# Side-chain replacements in a nanobody against D-ribose pyranase

D-ribose pyranase is a bacterial enzyme that interconverts the ring forms of ribose. The binder designed against it here is a nanobody, a single antibody domain with three variable loops, CDR1 to CDR3.

Target sequence: MKKRGILNAQLSAYIAALGHMDTFMIGDAGMPIPEGVPVVDLALCGGVPTFIQTMDAVLEEAEVEFYTLAEEIHEKNPRLLAYIQEKLPGIGHEFIPHTELKRMSANVRFAIRTGEFTPYPNIILRAGVAFPA

Starting nanobody: QVQLVESGGGSVQPGESLRLSCQASGRSVSNIYAAWYRQAPGKQRELVARITTDDKPHYGDSAWGRFTISRDNTRNTVYLQMTSLNVEDTAVYYCNGVYDSDDDPDIVKSYWGRGTQVTVSS

Here is the predicted structure of the unmutated complex.
């Protein structure tokens, strides 16, 4: 049994397989996942797991260098935006319309579906290099 | 139904330029999220450039400053203008197009071309 970190075997395998510049997505309970994108479906029920719980667990084990969010998050989910900015300070990022984010998601290596019910929590992350400073 | 056909690949010397074309049929490129990817032997496929449906470009690190992605709605074509080519740019280049599904606009469909070879050698 793992002592800490991600216990889900499928999610652990996808994170371990990430190469530099690979992308993946963490999304809400209702986010459509494009055909051909592998899905790690963690959603148990509404609000379980939250986006924040999932993001915290993923960032414990994955190095990220860039993220993309929907522009709509600024107005519709400012609390979650503040969390993301505090968690990932100083890395490159962009905001695009949600409709374009949905299209961009067709090319991620895998997607993680959470139980998150608040609006626009979908994030596309680009894997970085895990070298010590 | 939807088909993407790349052309314009070939062999060039370092420092030269090449323009790749991706001709779409079955749907208009005006509604496409388009991208160029490349894959060298033994390497993972990597993003070179993408362009949103409202013409906002983004470039991968290897392409920044040298390549330009553009759309021509009249010719139903997406272009990749490549300049200052070097040996590291040798790869098969693939056109990717992503459209909203006709049945459910929350669902997207992704289409790929067969690729065009670009070879940069002395």
């Amino acid at each position: 049994m793992k002592k800490r970190g991600i216990l889900n075997a499928q999610l652990s395998a996808y994170i371990a397989a990430l190469g530099h510049m690979d992308t993946f997505m963490i999304g809400d309970a209702g986010m459509p996942i494009p055909e051909g994108v592998p899905v790690v479906d963690l959603a148990l029920c509404g609000g379980v797991p939250t986006f924040i719980q999932t993001m915290d667990a993923v960032l414990e084990e994955a190095e990220v260098e860039f993220y993309t969010l929907a522009e709509e998050i600024h107005e519709k989910n400012p609390r979650l935006l503040a969390y993301i900015q505090e968690k990932l300070p100083g890395i490159g990022h962009e905001f695009i319309p949600h409709t374009e984010l949905k299209r961009m998601s067709a090319n991620v290596r895998f997607a993680i579906r959470t139980g998150e019910f608040t609006p626009y929590p979908n994030i596309i992350l680009r894997a970085g290099v895990a070298f010590p400073a | 139904q939807v088909q993407l056909v790349e052309s314009g690949g070939g062999s060039v010397q370092p420092g030269e330029s090449l323009r790749l074309s991706c001709q779409a049929s079955g749907r208009s490129v005006s509604n496409i999220y388009a991208a160029w990817y490349r894959q060298a032997p033994g390497k993972q496929r990597e993003l070179v450039a993408r362009i949103t449906t409202d013409d906002k470009p983004h470039y991968g690190d290897s392409a920044w400053g040298r390549f330009t992605i553009s759309r021509d709605n009249t010719r139903n074509t997406v272009y990749l203008q490549m300049t200052s080519l070097n040996v590291e740019d040798t790869a098969v280049y693939y056109c990717n197009g992503v459209y909203d599904s006709d049945d459910d606009p929350d669902i997207v469909k992704s289409y790929w071309g067969r690729g065009t070879q670009v070879t940069v050698s002395s």

Numbering runs sequentially along each chain, without an antibody numbering scheme. The site centres on a helical stretch of the target bearing E100, K102, R103, M104, A106 and N107, flanked by strand residues such as F66 and E94 and by a loop running from P32 to E35.

Every structure and outcome here comes from computer prediction, with nothing measured at the bench. Each mutant is built from and compared with the working design, the best one so far.

## D106→E

The nanobody's D106, in CDR3, rests against the target's P32. What happens when this acidic side chain grows by one carbon?

The mutant comes out ahead in the prediction and becomes the working design. E106 brushes the target's P32 and K102, while the nanobody's Y37 stops packing against target N107. The extra reach may bring the acid nearer the lysine's positive charge, though such light contacts explain little.

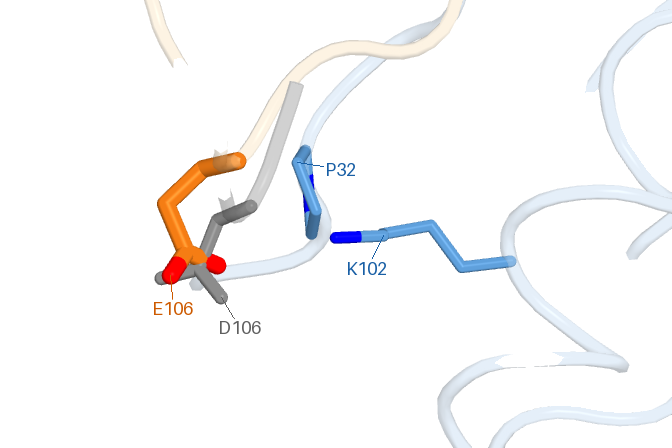
D106→E beside the target's P32 and K102, with the old side chain in gray, the new one in orange and target residues in blue. Dashes in these pictures mark polar contacts in a single prediction; the discussion ignores those that don't recur across predictions.

## T52→L

In CDR2, T52 lies against the target's E100. How does a larger, purely hydrophobic leucine fare here?

It ranks far lower, so T52 stays. Leucine touches both I96 and E100 on the target, and the nanobody's Q44 gains a hydrogen bond to target R109. However, the nanobody's T53 and H58 lose their packing against target R103 and F66, respectively. The added bulk seems to shift CDR2 out of place.

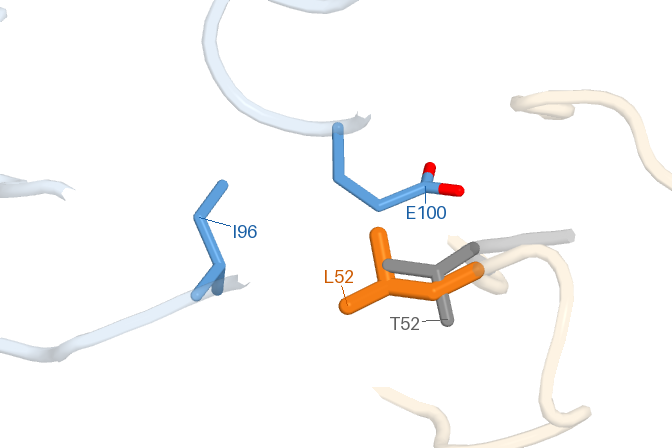
T52→L with the target's I96 and E100.

## I107→Q and S110→N

The nanobody's I107 grazes the target's P32, I33 and E35, while S110 hydrogen-bonds to target N107. What comes of placing amides at both CDR3 positions?

The pair is predicted to strengthen binding greatly, and both replacements are carried forward. Q107 still only skims the target loop, now including P34. N110 keeps the hydrogen bond and adds packing against target A106, and the nanobody's E106 settles against P32. A snugger fit at 110 is a plausible reason, but neither replacement can be credited alone.

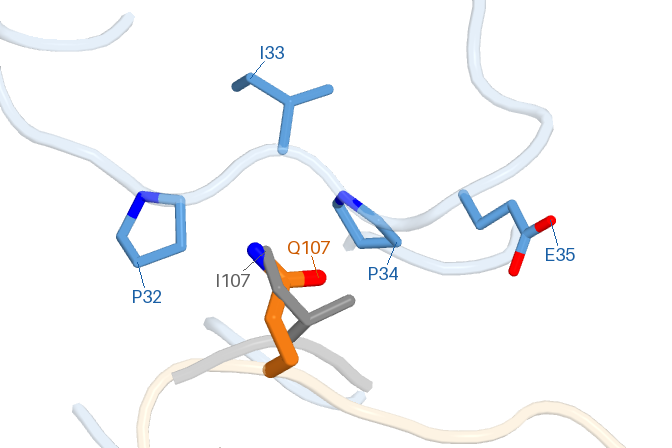
I107→Q with the target's P32, I33, P34 and E35.

## N110→Q

The nanobody's N110 sits against the target's A106 and hydrogen-bonds to its N107. Does the length of this amide matter?

Glutamine comes out far behind in the prediction, and N110 is retained. The mutant has no reliable modelled placement, so its contacts cannot be read. One extra carbon may carry the amide past its partner.

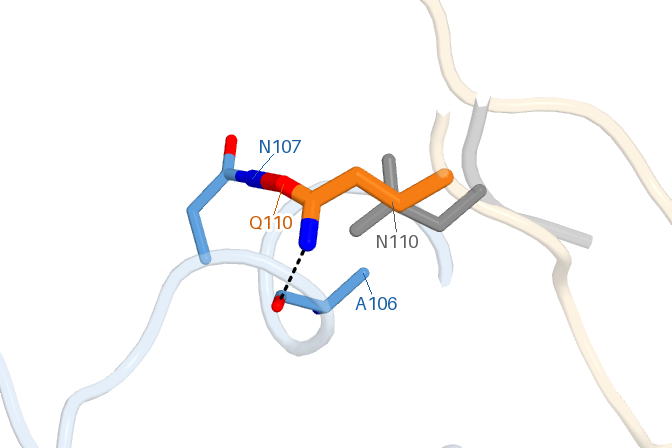
N110→Q with the target's A106 and N107.

## Y33→W

Y33, in CDR1, packs against the target's R103 and M104. What does a broader aromatic ring do here?

The result is a much poorer predicted binder, and tyrosine stays. Tryptophan keeps both contacts and adds target E100, while the nanobody's Q44 picks up contacts with target A17 and R109. But CDR2 loses R50's salt bridge to target E94, along with T52's packing and T53's backbone hydrogen bond to target E100. The larger ring probably displaces its neighbours.

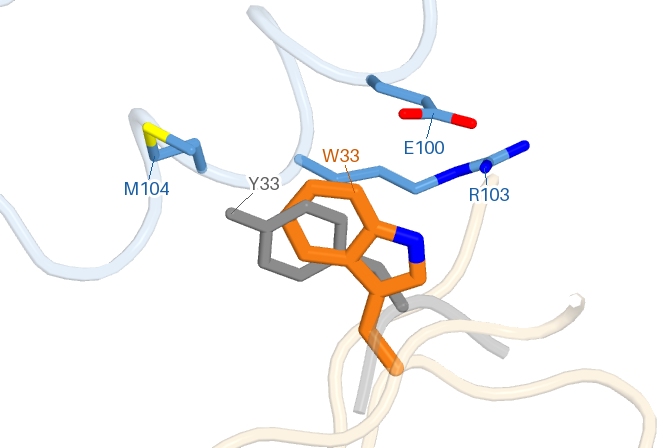
Y33→W with the target's E100, R103 and M104.

## V108→I

V108, in CDR3, touches the target's P34 and R103. How does the interface respond to one more carbon?

The mutant ranks much lower and is dropped. Isoleucine keeps only the P34 contact, and the nanobody's T53 no longer packs against target E100 or R103, although its D61 gains a salt bridge to target R126. Such scattered changes suggest that a tight local fit is disturbed and the whole nanobody shifts.

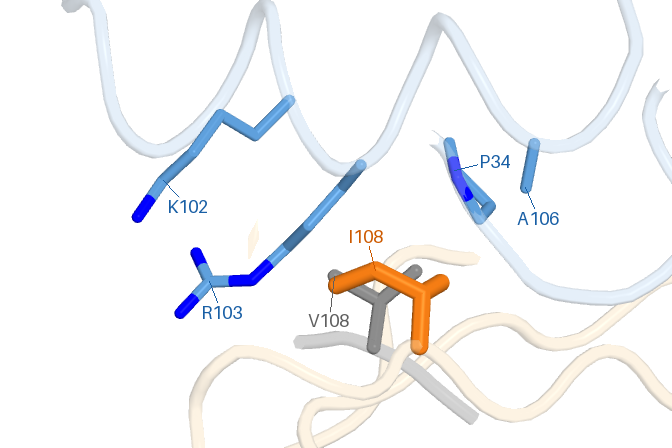
V108→I with the target's P34, K102, R103 and A106.

## D54→T

D54, in CDR2, holds a negative charge close to the target's equally negative E100. What is the effect of a neutral threonine?

This replacement is predicted to strengthen binding, and it joins the working design. T54 makes only glancing contact with E100, and the nanobody's K56 gains a hydrogen bond to the backbone of target F95. Relief of charge repulsion is the likely reason, perhaps letting CDR2 settle against the neighbouring strand.

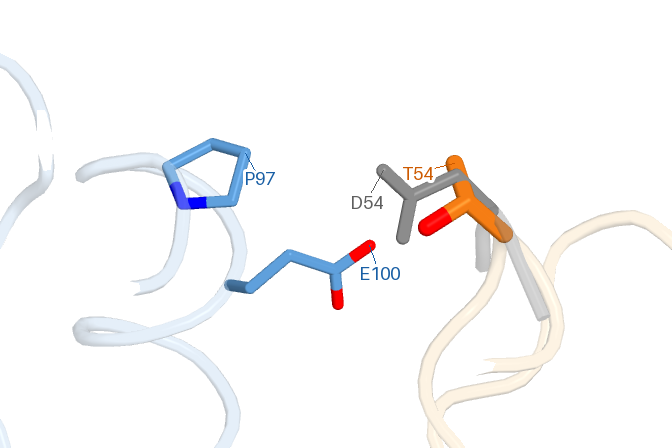
D54→T with the target's P97 and E100.

## N96→L

At the base of CDR3, N96 hydrogen-bonds to the target's N107. How does leucine, similar in size but nonpolar, compare?

It falls far behind in the prediction, so N96 remains. No trustworthy arrangement of the complex emerges. Leucine cannot make the side-chain hydrogen bond, which may leave the target's amide partly buried and short of a partner.

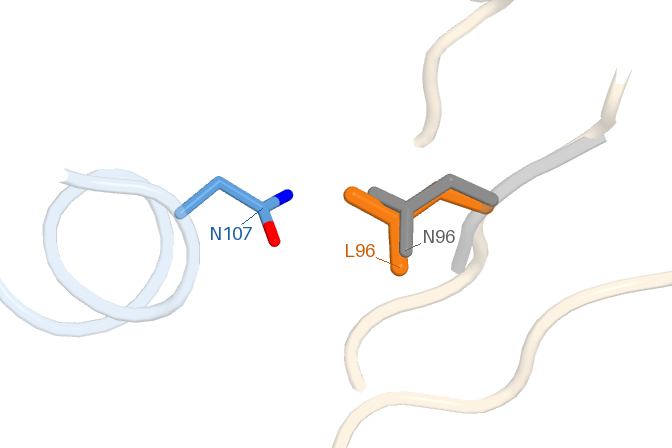
N96→L, laid onto the earlier design's pose, with the target's N107.

## T53→V and D100→W

The nanobody's T53 makes side-chain and backbone hydrogen bonds with the target's E100 and packs against E100 and R103. Its D100, in CDR3, forms a salt bridge with that same R103. What if both become hydrophobic?

The double mutant ranks far lower, and neither replacement is kept. Its position on the target is uncertain. Valine lacks threonine's hydroxyl and tryptophan lacks aspartate's charge, so either loss could be responsible.

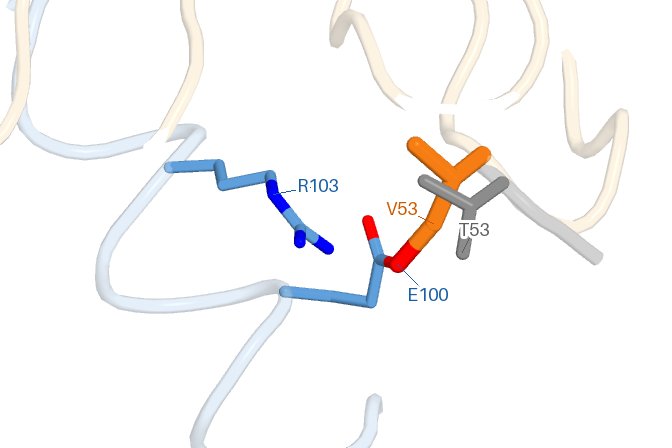
T53→V with the target's E100 and R103.

## V98→Y

V98, in CDR3, nestles against the target's R103 and A106. What does a large aromatic side chain make of this spot?

Tyrosine is predicted to weaken binding sharply, and valine stays. With no dependable model of the complex, the reason is a guess, but the ring may be too big for the space against the helix.

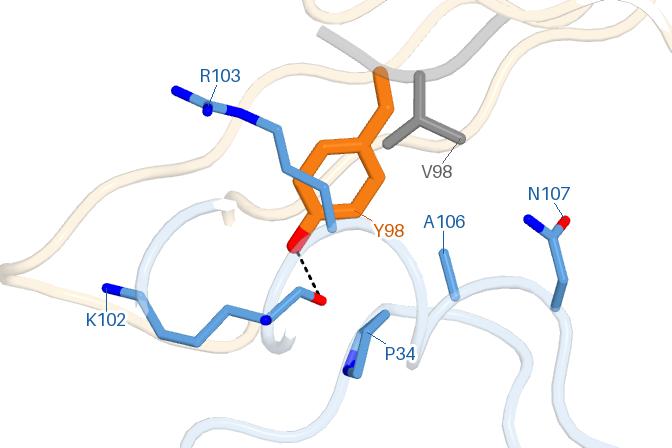
V98→Y with the target's P34, K102, R103, A106 and N107.

## V108→A

The nanobody's V108 still bridges the target's P34 and R103. How does a smaller side chain do?

Alanine gives a far poorer predicted binder and is set aside. The mutant cannot be docked with confidence, and trimming two methyl groups presumably leaves a gap. Together with the isoleucine result, this suggests a space closely matched to valine.

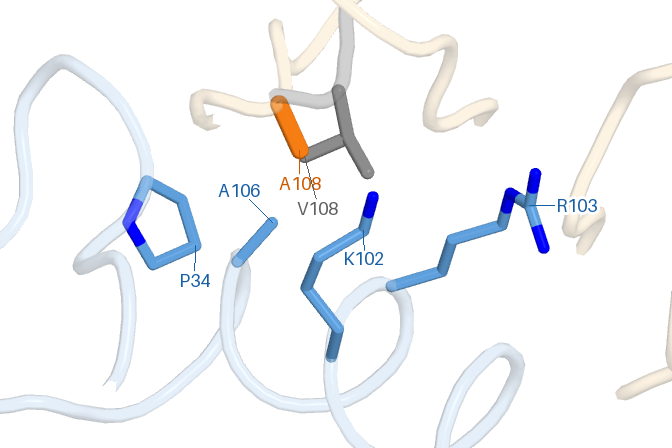
V108→A with the target's P34, K102, R103 and A106.

## T52→A and N110→G

The nanobody's T52 leans on target E100, and its N110 engages target A106 and N107. What follows from shrinking both?

This mutant comes out far behind in the prediction, leaving the working design unchanged. Its binding orientation is unresolved. Alanine offers less packing surface, while glycine removes the amide and loosens the backbone, but their effects cannot be separated.

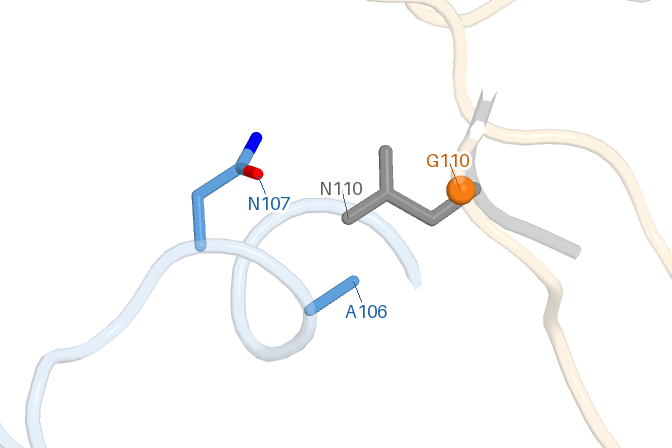
N110→G with the target's A106 and N107.

## R50→K

R50, in CDR2, forms a salt bridge with the target's E94. Is one positive side chain equivalent to another?

Lysine ranks far lower, so arginine is kept. K50 only grazes target E94 and M104. The nanobody's T53 gains a hydrogen bond to target R103 but loses its backbone bond to E100, while its K56 and H58 lose their contacts with target F95 and F66. Arginine's longer reach and broad charged tip probably help anchor the whole loop.

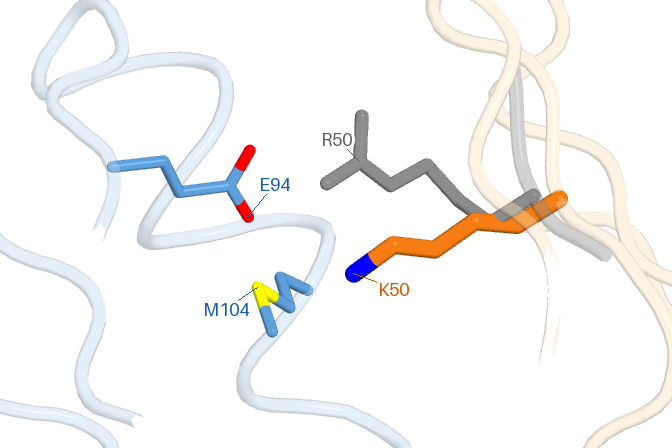
R50→K with the target's E94 and M104.

## V98→E

The nanobody's V98 packs beside the target's A106 and positively charged R103. What happens with an acid in this position?

Predicted binding weakens greatly, and the replacement is discarded. The model offers no firm placement. Despite the nearby arginine, burying a charge may be costly, and the glutamate and tyrosine results both fit a spot suited to a compact hydrophobic residue.

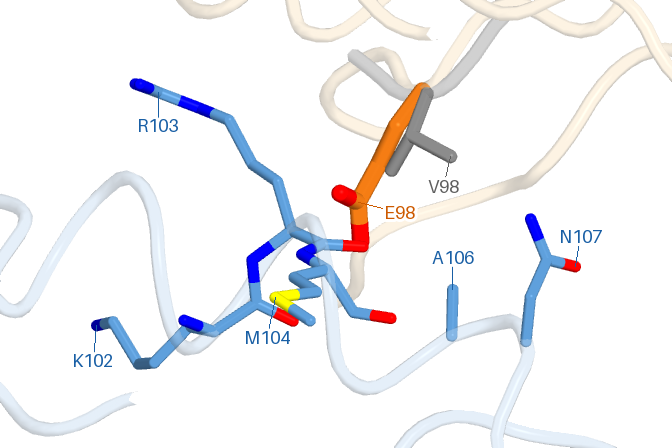
V98→E, laid onto the earlier design's pose, with the target's K102, R103, M104, A106 and N107.

## D100→W

The nanobody's D100 pairs with the target's R103. How does tryptophan fare here when T53 is left alone?

It is a much poorer predicted binder, again without a reliable docking position, and D100 stays. Lost charge pairing, added bulk or both may be the cause. Since this replacement is so damaging by itself, the earlier double mutant says little about T53→V.

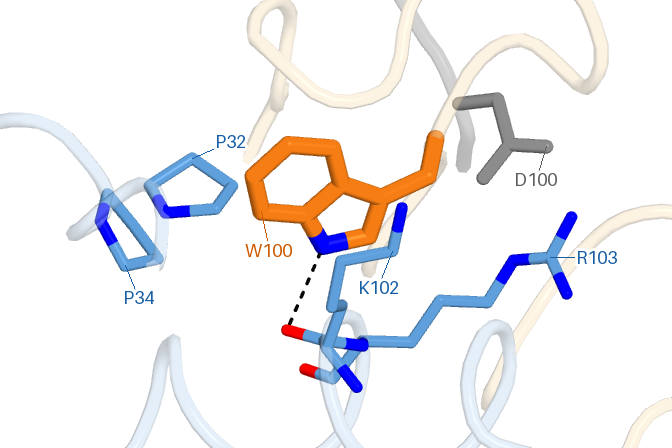
D100→W with the target's P32, P34, K102 and R103.

## D100→W and Q107→Y

The nanobody's D100 makes its salt bridge to target R103, while Q107 skims the target loop from P32 to E35. What do aromatic rings at both positions produce?

The combination ranks far lower and is not kept. Its placement is too uncertain to show contacts. Tyrosine does not rescue the tryptophan mutant, though its effect alone remains unknown.

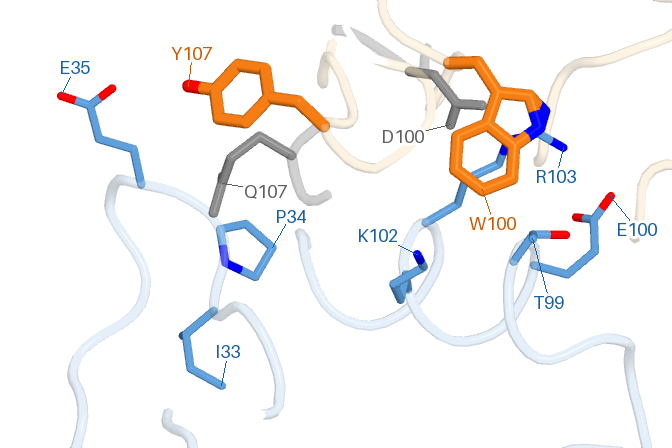
D100→W and Q107→Y with the target's I33, P34, E35, T99, E100, K102 and R103.

## T53→K

The nanobody's T53 hydrogen-bonds to target E100 and packs against both E100 and R103. How does a positive charge behave between this acid and base?

Lysine comes out far behind in the prediction, and threonine remains. K53 loses the E100 contacts and puts its charge near R103. The nanobody's P105 and V108 gain contacts with target K102, but its E106 loses a salt bridge to that lysine and its H58 a hydrogen bond to target R126. Repulsion and lost hydrogen bonds likely both contribute.

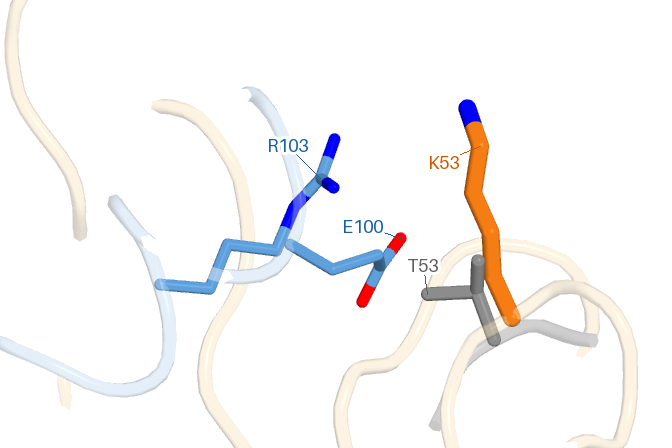
T53→K with the target's E100 and R103.

## The resulting design

The best design overall carries D54→T, D106→E, I107→Q and S110→N. It ranks far higher than the starting nanobody, and its interface is predicted with confidence.

Final nanobody: QVQLVESGGGSVQPGESLRLSCQASGRSVSNIYAAWYRQAPGKQRELVARITTTDKPHYGDSAWGRFTISRDNTRNTVYLQMTSLNVEDTAVYYCNGVYDSDDDPEQVKNYWGRGTQVTVSS

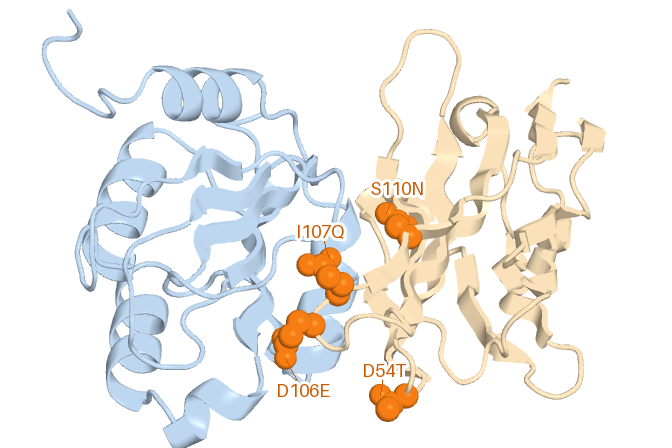
The whole final complex, with the target in pale blue, the nanobody in pale orange and side chains that differ from the start as orange spheres.

## What this target wants

The predictions favor a close fit around the target's helix. Target R103 is the hub, packed by the nanobody's Y33, T53, V98 and V108 and paired with its acidic D100. Target N107 takes hydrogen bonds from the nanobody's Y37, N96 and N110, with short amides preferred over the alternatives tried at 96 and 110.

Near target E100, the predictions favor small, neutral, polar side chains, with threonine at nanobody positions 52, 53 and 54. At the edges, they favor long charged ones: arginine at 50 to reach target E94, and glutamate at 106 to reach target K102.

The changes to avoid, by these predictions, are added bulk at nanobody positions 33, 52, 98, 100 and 110, resizing V108, an acid at 98, and like charges beside target E100 or R103. A new contact appears to be worth little if it costs CDR2 its hold on the target.